Mutations in a minibinder against BTB/POZ domain-containing adapter for CUL3-mediated RhoA degradation protein 2

The target is BTB/POZ domain-containing adapter for CUL3-mediated RhoA degradation protein 2, from Clupeocephala.

Target sequence: MSGDSCLPQHHTLSHSTSSAPLLACPKTKTCSYRGAVGLGNKYVRINVGGTLFYTTLQVLTRLDSMLKAMFSGKKEVFIDKDGWILIDRNGKHFGSILCFLRDGTVSLPKGRQAVQELLAEAKYYLAQGLVELCENSLQ

Starting binder sequence: GEEEEEREEIAIALYQNFLEYAFKKFRRMLKRGDLAAAARLLRQLESVAESIRRPRIRRMFRRFIRRLRRLLRRAQQ

The predicted pose of the binder on its target:
């Protein structure tokens, strides 16, 4: 298990390059791209409340969650001009969400307060297995 | 501003994808007679709606939930 990919990461700069042809954003106000469900070889850039994450469609859609629902649909997924998908949530625990989706489990943060915060995010993303992990820890 | 409006439009599109997926899942639960699962999904959606801070998106969720609740009541009759 790669611990680094499961931890919150901060990226100083967005690299919206020409290496993402299916995700190209025209100069207009909003852009769209169509996720390749099940291929898992295209990286997506996700900005969660100002914290930047890189992941794959395979990770996002592996387990039942709000993220699977958001990225498995037939509708276009909008990105900003720099190629980022924007999620309007605090990103403090999003690395743990991604780790859970990737591995089916995750090491819980230290401290009751942090587990309660992660539990709130797990409930929001409908990541039921993670909800159960957090609730069992808080017993 | 224009950036805040863009952020709202991006969020709306993601939630629309989610709601479409949730509707298909809910309808499948009703079709197979799993009313308990349908009710559980509704409660989860209500909880999500309560945590949404953007009023326009929260209203979109509440309208969607009201429609699903009506369908569940009809399936229970």
């Amino acid at each position: 298990m790669s611990g680094d990919s499961c931890l919150p990461q901060h990226h100083t700069l967005s690299h919206s390059t020409s290496s993402a042809p299916l995700l190209a954003c025209p100069k207009t106000k909003t852009c769209s791209y169509r996720g390749a469900v099940g291929l898992g070889n295209k990286y997506v850039r996700i900005n969660v409340g100002g914290t930047l994450f890189y992941t794959t469609l395979q990770v996002l859609t592996r387990l039942d969650s709000m993220l699977k629902a958001m990225f498995s649909g037939k509708k276009e997924v909008f990105i900003d001009k720099d190629g980022w998908i924007l999620i309007d949530r605090n990103g403090k625990h999003f690395g743990s969400i991604l780790c859970f989706l990737r591995d089916g489990t995750v090491s819980l943060p230290k401290g009751r307060q942090a587990v309660q915060e992660l539990l709130a995010e797990a409930k929001y993303y409908l990541a039921q297995g993670l909800v159960e992990l957090c609730e069992n820890s808080l017993q | 501003g224009e950036e805040e409006e863009e952020r709202e439009e991006i969020a709306i599109a993601l939630y629309q994808n989610f709601l479409e997926y949730a509707f298909k899942k809910f309808r499948r639960m009703l079709k197979r007679g799993d009313l308990a699962a349908a009710a559980r999904l509704l409660r989860q959606l209500e909880s999500v709606a309560e945590s949404i801070r953007r009023p326009r998106i929260r209203r979109m969720f509440r309208r969607f939930i009201r429609r699903l609740r009506r369908l569940l009541r009809r399936a229970q009759q």

All structures and binding changes described here are computed predictions, not laboratory measurements.

With Glu6Gln/Asn17His/Ile52Met, predicted binding gets much worse than that of the starting design, the initial reference. In the reference, the binder's Asn17, on helix 1, hydrogen-bonds to the backbone of target Met70 and lies against Met70 and Lys75, while its Glu6 and Ile52 only graze the target. The variant cannot be placed reliably on the target, so no new contacts are available to explain the loss.

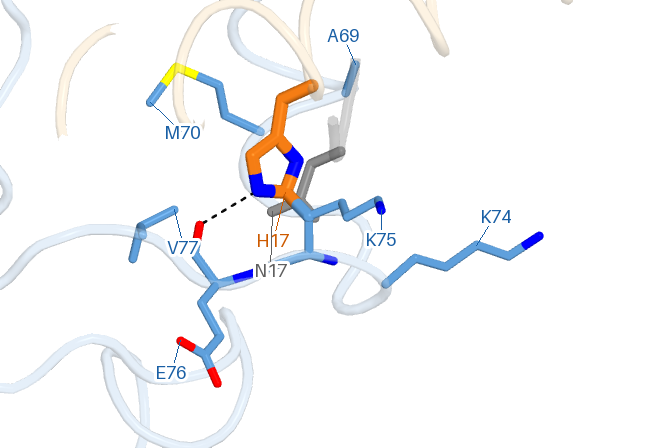
Asn17His near target Met70, Lys75 and Glu76, with the old side chain in gray, the new one in orange and target residues in blue. The close-ups each come from a single predicted structure, whose polar contacts are dashed; only those that persist from model to model count as bonds in the text.

Arg7Lys/Leu14Phe/Lys25Tyr renders the binder far less potent in the prediction. Position 7 loses its contact with target Leu86, and position 25 remains peripheral. At position 14, leucine rests against target Met70, Phe71 and Ile85, whereas phenylalanine meets Met66, Met70, Ile87 and Tyr124. The binder shifts, and its Tyr15 loses a hydrogen bond to target Tyr124. The larger ring may force this rearrangement, although its effect is not isolated.

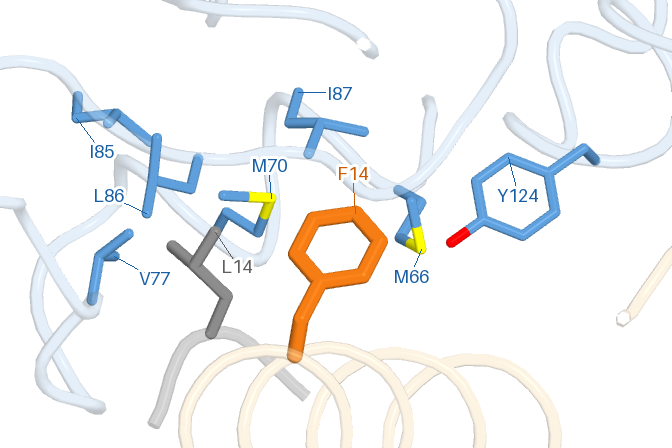
Leu14Phe with target Met66, Met70, Ile87 and Tyr124.

The binder is altered by Leu14Phe/Lys25Arg/Val48Leu, and its modelled grip loosens greatly. In the reference, the binder's Val48, on helix 2, sits against target Met66, Tyr124 and Leu126. Enlarging both it and Leu14 could crowd the hydrophobic center of the interface, but the variant yields no dependable binding arrangement in which to check this.

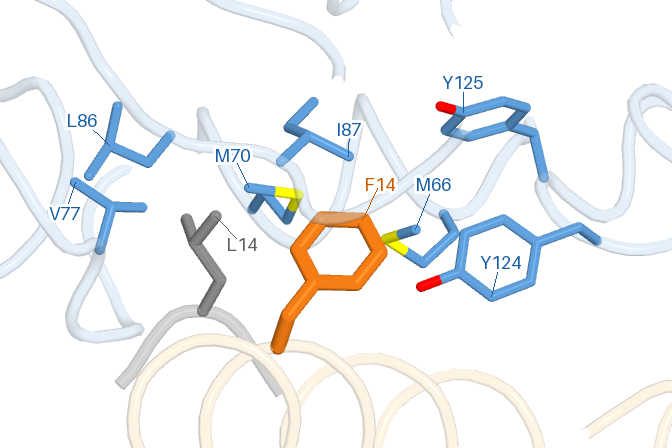
Leu14Phe among target Met66, Met70, Leu86 and Tyr124.

The Arg7Ile/Ala13Trp variant should bind much less tightly than the reference. The binder's Arg7 originally touches target Leu86, and its Ala13 lies against target Phe78. Tryptophan may be too bulky where a methyl group already reaches the target, but the variant's position is uncertain and either mutation could be responsible.

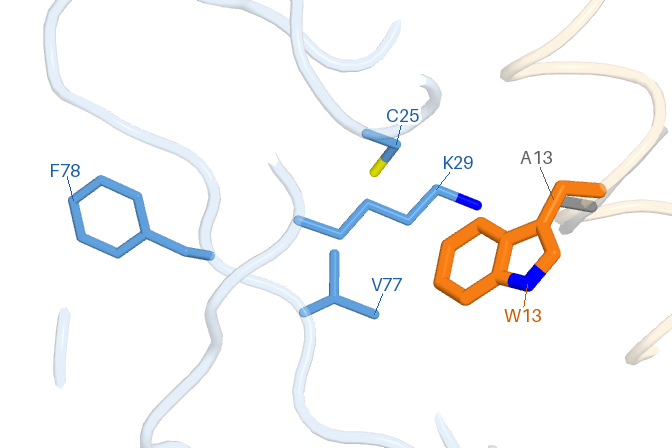
Ala13Trp beside target Val77 and Phe78.

For Tyr15His, predicted binding improves. The binder's Tyr15 contacts target Met66, Met70 and Tyr124 and hydrogen-bonds to Tyr124. Histidine keeps the hydrogen bond and the Met70 contact while giving up the other packing. A smaller ring that can still hydrogen-bond may fit this spot more comfortably. This variant becomes the reference.

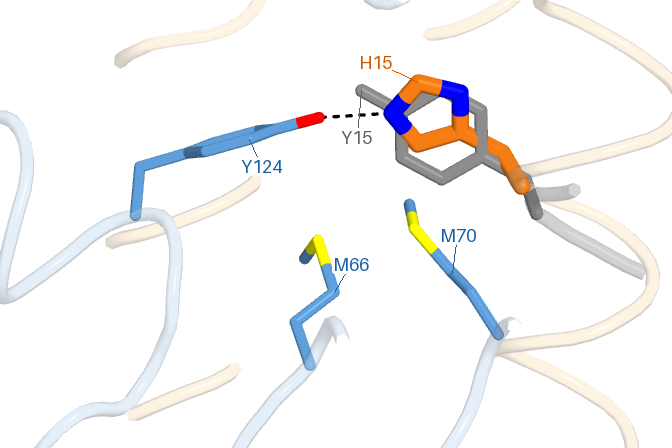
Tyr15His with target Met66, Met70 and Tyr124.

Arg7Tyr/Val48Ala is predicted to make the binder far less potent. Tyrosine at position 7 touches target Leu86, as arginine does, but lacks its positive charge. Alanine at position 48 retains the contact with target Tyr124 and no longer reaches Met66 or Leu126. Thinner hydrophobic packing is a plausible cause, though the change at position 7 may also contribute.

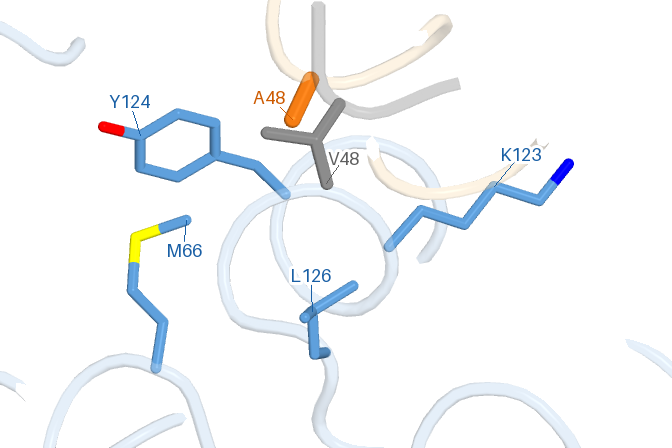
Val48Ala facing target Met66, Tyr124 and Leu126.

Asn17Ile/Phe18Leu/Gln44Asn tightens the binder's computed grip. Isoleucine at position 17 gives up a hydrogen bond, made in the reference to the backbone of target Glu76, but offers a nonpolar surface to target Met70 and Lys75. Leucine at position 18 keeps target Met66 and exchanges Ala69 and Leu126 for Tyr124. On helix 2, asparagine at position 44 preserves a hydrogen bond to target Gln128 and leans on Lys123 instead of Leu126.

The binder also shifts, bringing its Ala11 to target Asp88 and its Leu14 to target Ile87. A better fit along helix 1 may underlie the gain, but no single mutation can be credited. All three are carried into the new reference.

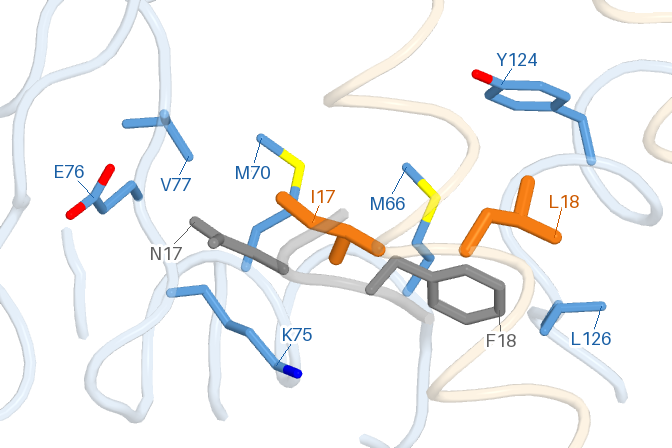
Asn17Ile/Phe18Leu with target Met66, Met70, Lys75 and Tyr124.

The Ile10Leu variant should bind about as well as the reference. Both side chains lie against target Phe78 and Leu86, which suggests that this patch is indifferent to where the side chain branches. Ile10 is retained.

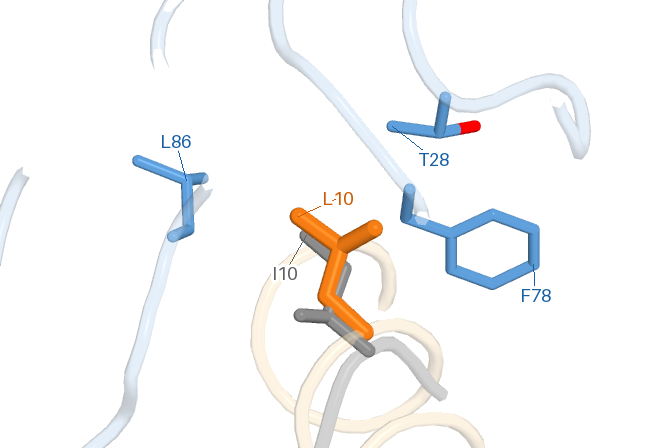
Ile10Leu beside target Phe78 and Leu86.

With Ile10Tyr/Asn44Trp/Arg54Asn, predicted binding worsens sharply. Tyrosine at position 10 keeps the contacts with target Phe78 and Leu86. Tryptophan at position 44 trades the hydrogen bond to target Gln128 for one to the Lys123 backbone and spreads over Lys123, Leu126, Gln128 and Val131. In the binder's loop, position 54 loses its salt bridge to target Asp88. The broader tryptophan contact does not rescue the variant, and the source of the loss is unresolved.

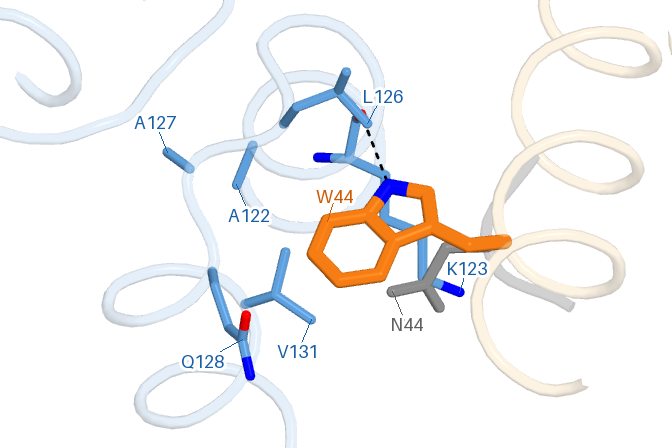
Asn44Trp with target Lys123, Leu126, Gln128 and Val131.

Ala22Gln/Asn44Ala leaves the binder's predicted potency about the same. Position 22 stays at the edge of the interface, and alanine at position 44 loses both the target Lys123 contact and the Gln128 hydrogen bond. The binder resettles, with its Leu18 leaving target Tyr124 for Ala69 and Met70, and its Val48 regaining target Met66. The hydrogen bond thus seems dispensable, at least when packing can adjust. Neither mutation is kept.

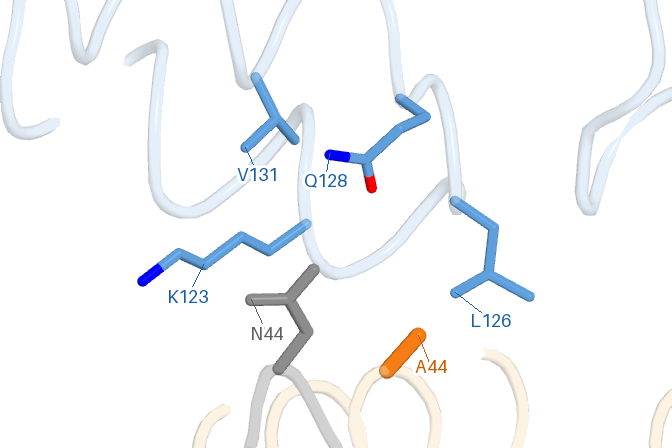
Asn44Ala near target Lys123, Leu126 and Gln128.

The binder is altered by Ile10Val, and its modelled grip is essentially unchanged. The shorter side chain still reaches target Phe78 and Leu86. Elsewhere, the binder's Leu14 gains a contact with target Tyr124, and its Ser51 loses a hydrogen bond to target Arg89. The reference stays as it is.

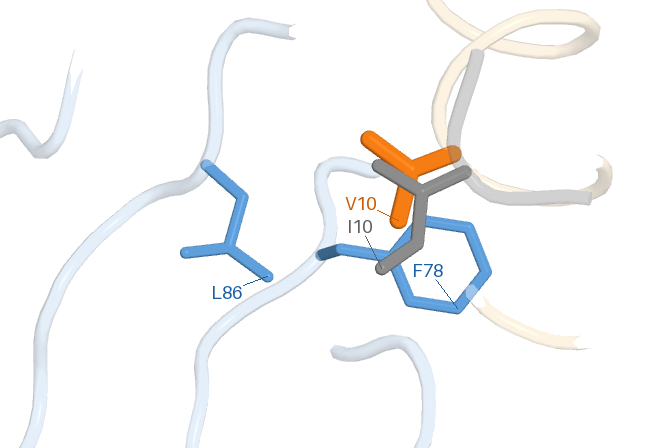
Ile10Val beside target Phe78 and Leu86.

The Leu14Met/Tyr21Lys/Val48Asn variant is expected to bind far less tightly than the reference. All three original residues sit at the interface. The binder's Leu14 meets target Met66, Met70 and Ile87, and its Val48 meets target Lys123 and Tyr124. Its Tyr21 covers target Ser65, Met66, Ala69 and Leu126 and hydrogen-bonds to the Ser65 backbone. Disturbing so much packing at once may be the problem, but no trustworthy complex emerges to show it.

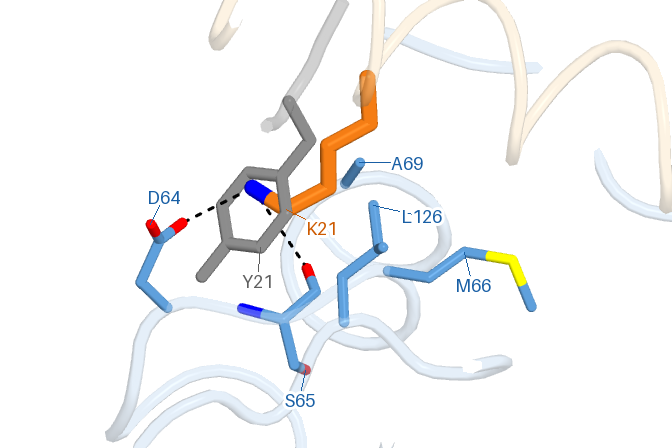
Tyr21Lys near target Ser65, Met66, Ala69 and Leu126.

For Tyr21Lys/Arg54His, predicted binding gets worse. Lysine at position 21 forms a salt bridge with target Asp64 and still touches Ser65, Ala69 and Leu126, but loses Met66 and the hydrogen bond to the Ser65 backbone. Histidine at position 54 gives up the salt bridge to target Asp88. The new charge pair may be a poor substitute for an aromatic ring, although the two mutations are not separated.

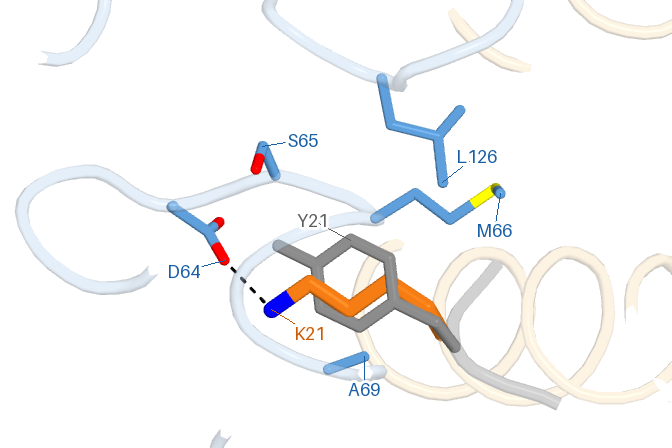
Tyr21Lys with target Asp64, Ser65, Met66 and Ala69.

Ile10Gly/Leu45Phe renders the binder neither more nor less potent in the prediction. Glycine at position 10 loses target Leu86 and only brushes Phe78. Phenylalanine at position 45, on helix 2, makes fuller contact with target Leu126 than leucine does. Either position 10 contributes little or the added packing offsets its loss. The pair is not carried forward.

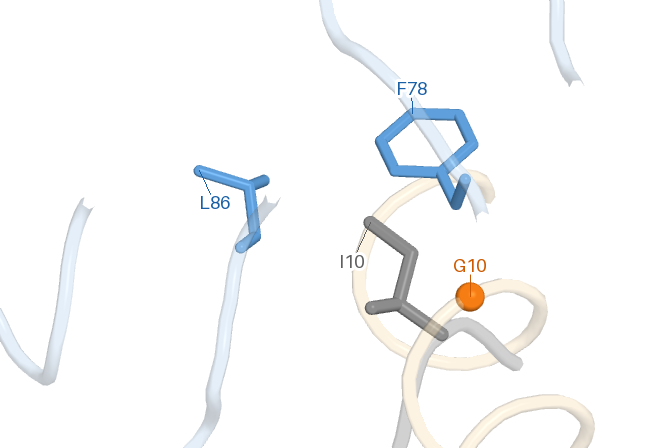
Ile10Gly beside target Phe78 and Leu86.

Leu45His greatly loosens the binder's computed grip. Histidine rests against target Leu126, which leucine only skims, while hydrogen bonds are lost from binder His15 to target Tyr124 and from binder Ser51 to target Arg89. Since phenylalanine is tolerated here alongside Ile10Gly, the polarity of histidine seems a likelier cause than its size.

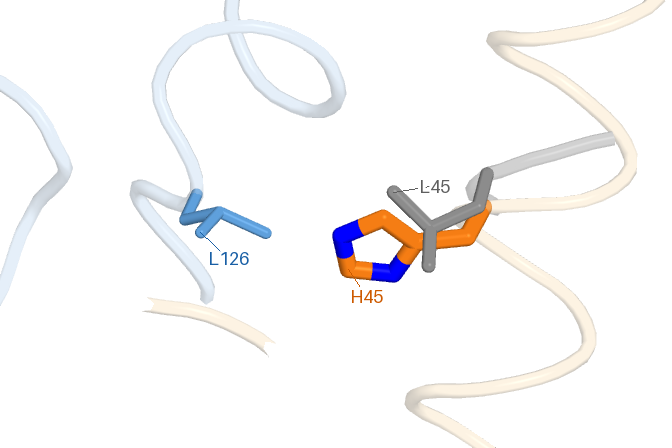
Leu45His next to target Leu126.

The Leu14Asn/Arg54Phe variant should bind more tightly than the reference. Position 14 gives up nonpolar contacts with target Met66, Met70 and Ile87, and the asparagine instead hydrogen-bonds to the backbone of target Leu86 and Asp88. Phenylalanine at position 54 only grazes target Asp88, so that salt bridge is not essential. The binder's Ile17 gains target Ala69 and its Leu18 gains target Leu126, although its His15 and Tyr21 lose their hydrogen bonds to target Tyr124 and Ser65, respectively.

An amide can both donate and accept hydrogen bonds, which suits exposed backbone. This may explain the gain, but Leu14Asn is not tested alone. Both mutations enter the reference.

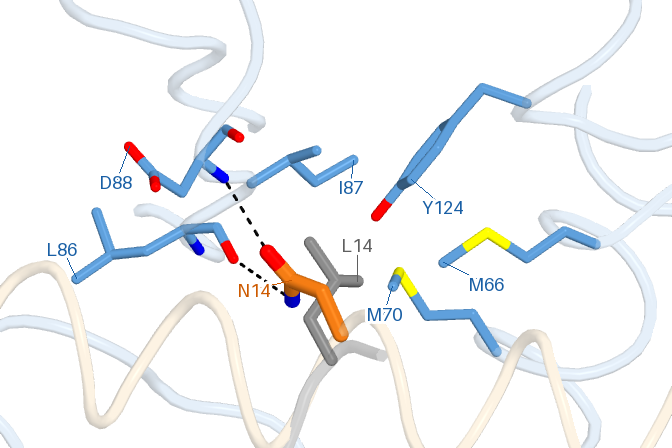
Leu14Asn with target Met70, Leu86, Ile87 and Asp88.

With Ile17Arg, predicted binding gets much worse. The binder's Ile17 lies against target Ala69, Met70 and Lys75. Arginine keeps only Lys75, a residue of like charge, and adds a hydrogen bond to the Glu76 backbone. The binder's Asn14 also loses its hydrogen bond to target Asp88, and new contacts, including a salt bridge from binder Arg53 to that residue, do not compensate. Position 17 appears better served by nonpolar packing, and the mutation is not kept.

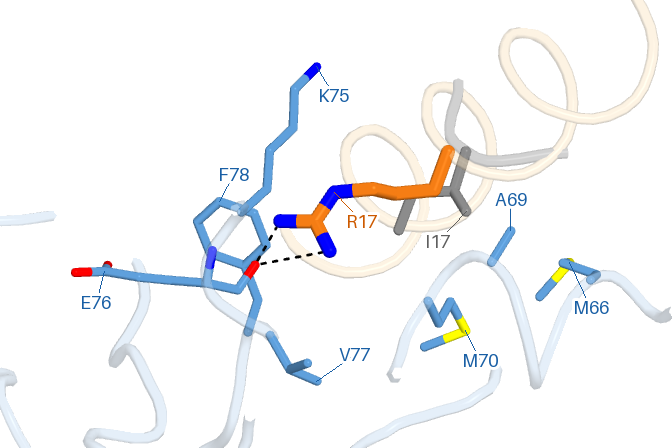
Ile17Arg with target Ala69, Met70, Lys75 and Glu76.

The best design overall is therefore Leu14Asn/Tyr15His/Asn17Ile/Phe18Leu/Gln44Asn/Arg54Phe. It is predicted to bind far better than the starting design, and its interface is modelled with confidence.

Final binder sequence: GEEEEEREEIAIANHQILLEYAFKKFRRMLKRGDLAAAARLLRNLESVAESIRFPRIRRMFRRFIRRLRRLLRRAQQ

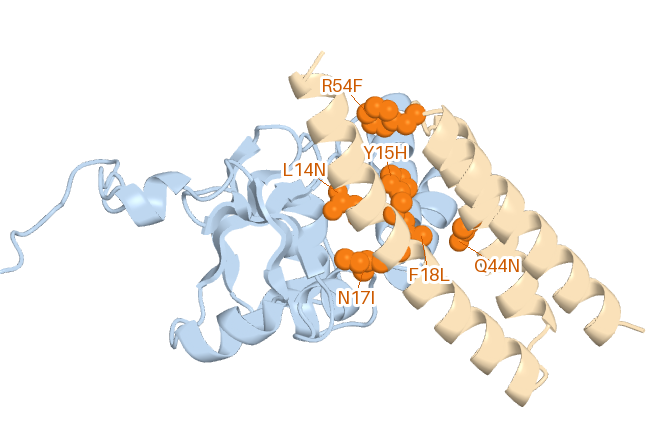
The final complex, with the target in pale blue, the binder in pale orange and side chains that differ from the start as orange spheres.

The predictions favor a binder that covers target Met66, Ala69, Met70, Tyr124 and Leu126 with moderately sized, mostly nonpolar side chains. On helix 1, these are isoleucine at 17 and leucine at 18, flanked by histidine at 15 and by tyrosine at 21, which also hydrogen-bonds to target Asp64. Helix 2 supplies valine at 48 against target Lys123 and Tyr124, and a hydrophobic residue at 45. Polar contacts border this center: binder Asn14 binds the backbone of target Leu86 and Asp88, while binder Glu6, Arg7 and Glu20 form salt bridges with target Lys27, Asp88 and Lys75, respectively. Position 10 accepts several aliphatic residues, and neither the hydrogen bond from position 44 nor a positive charge at 54 appears necessary.

The clearest mutations to avoid are arginine at 17 and histidine at 45, each strongly unfavorable in the predictions on its own. Replacing Arg7, Tyr21 or Val48, or placing tryptophan at 13 or 44 or phenylalanine or methionine at 14, is also disfavored, though only in combination with other mutations.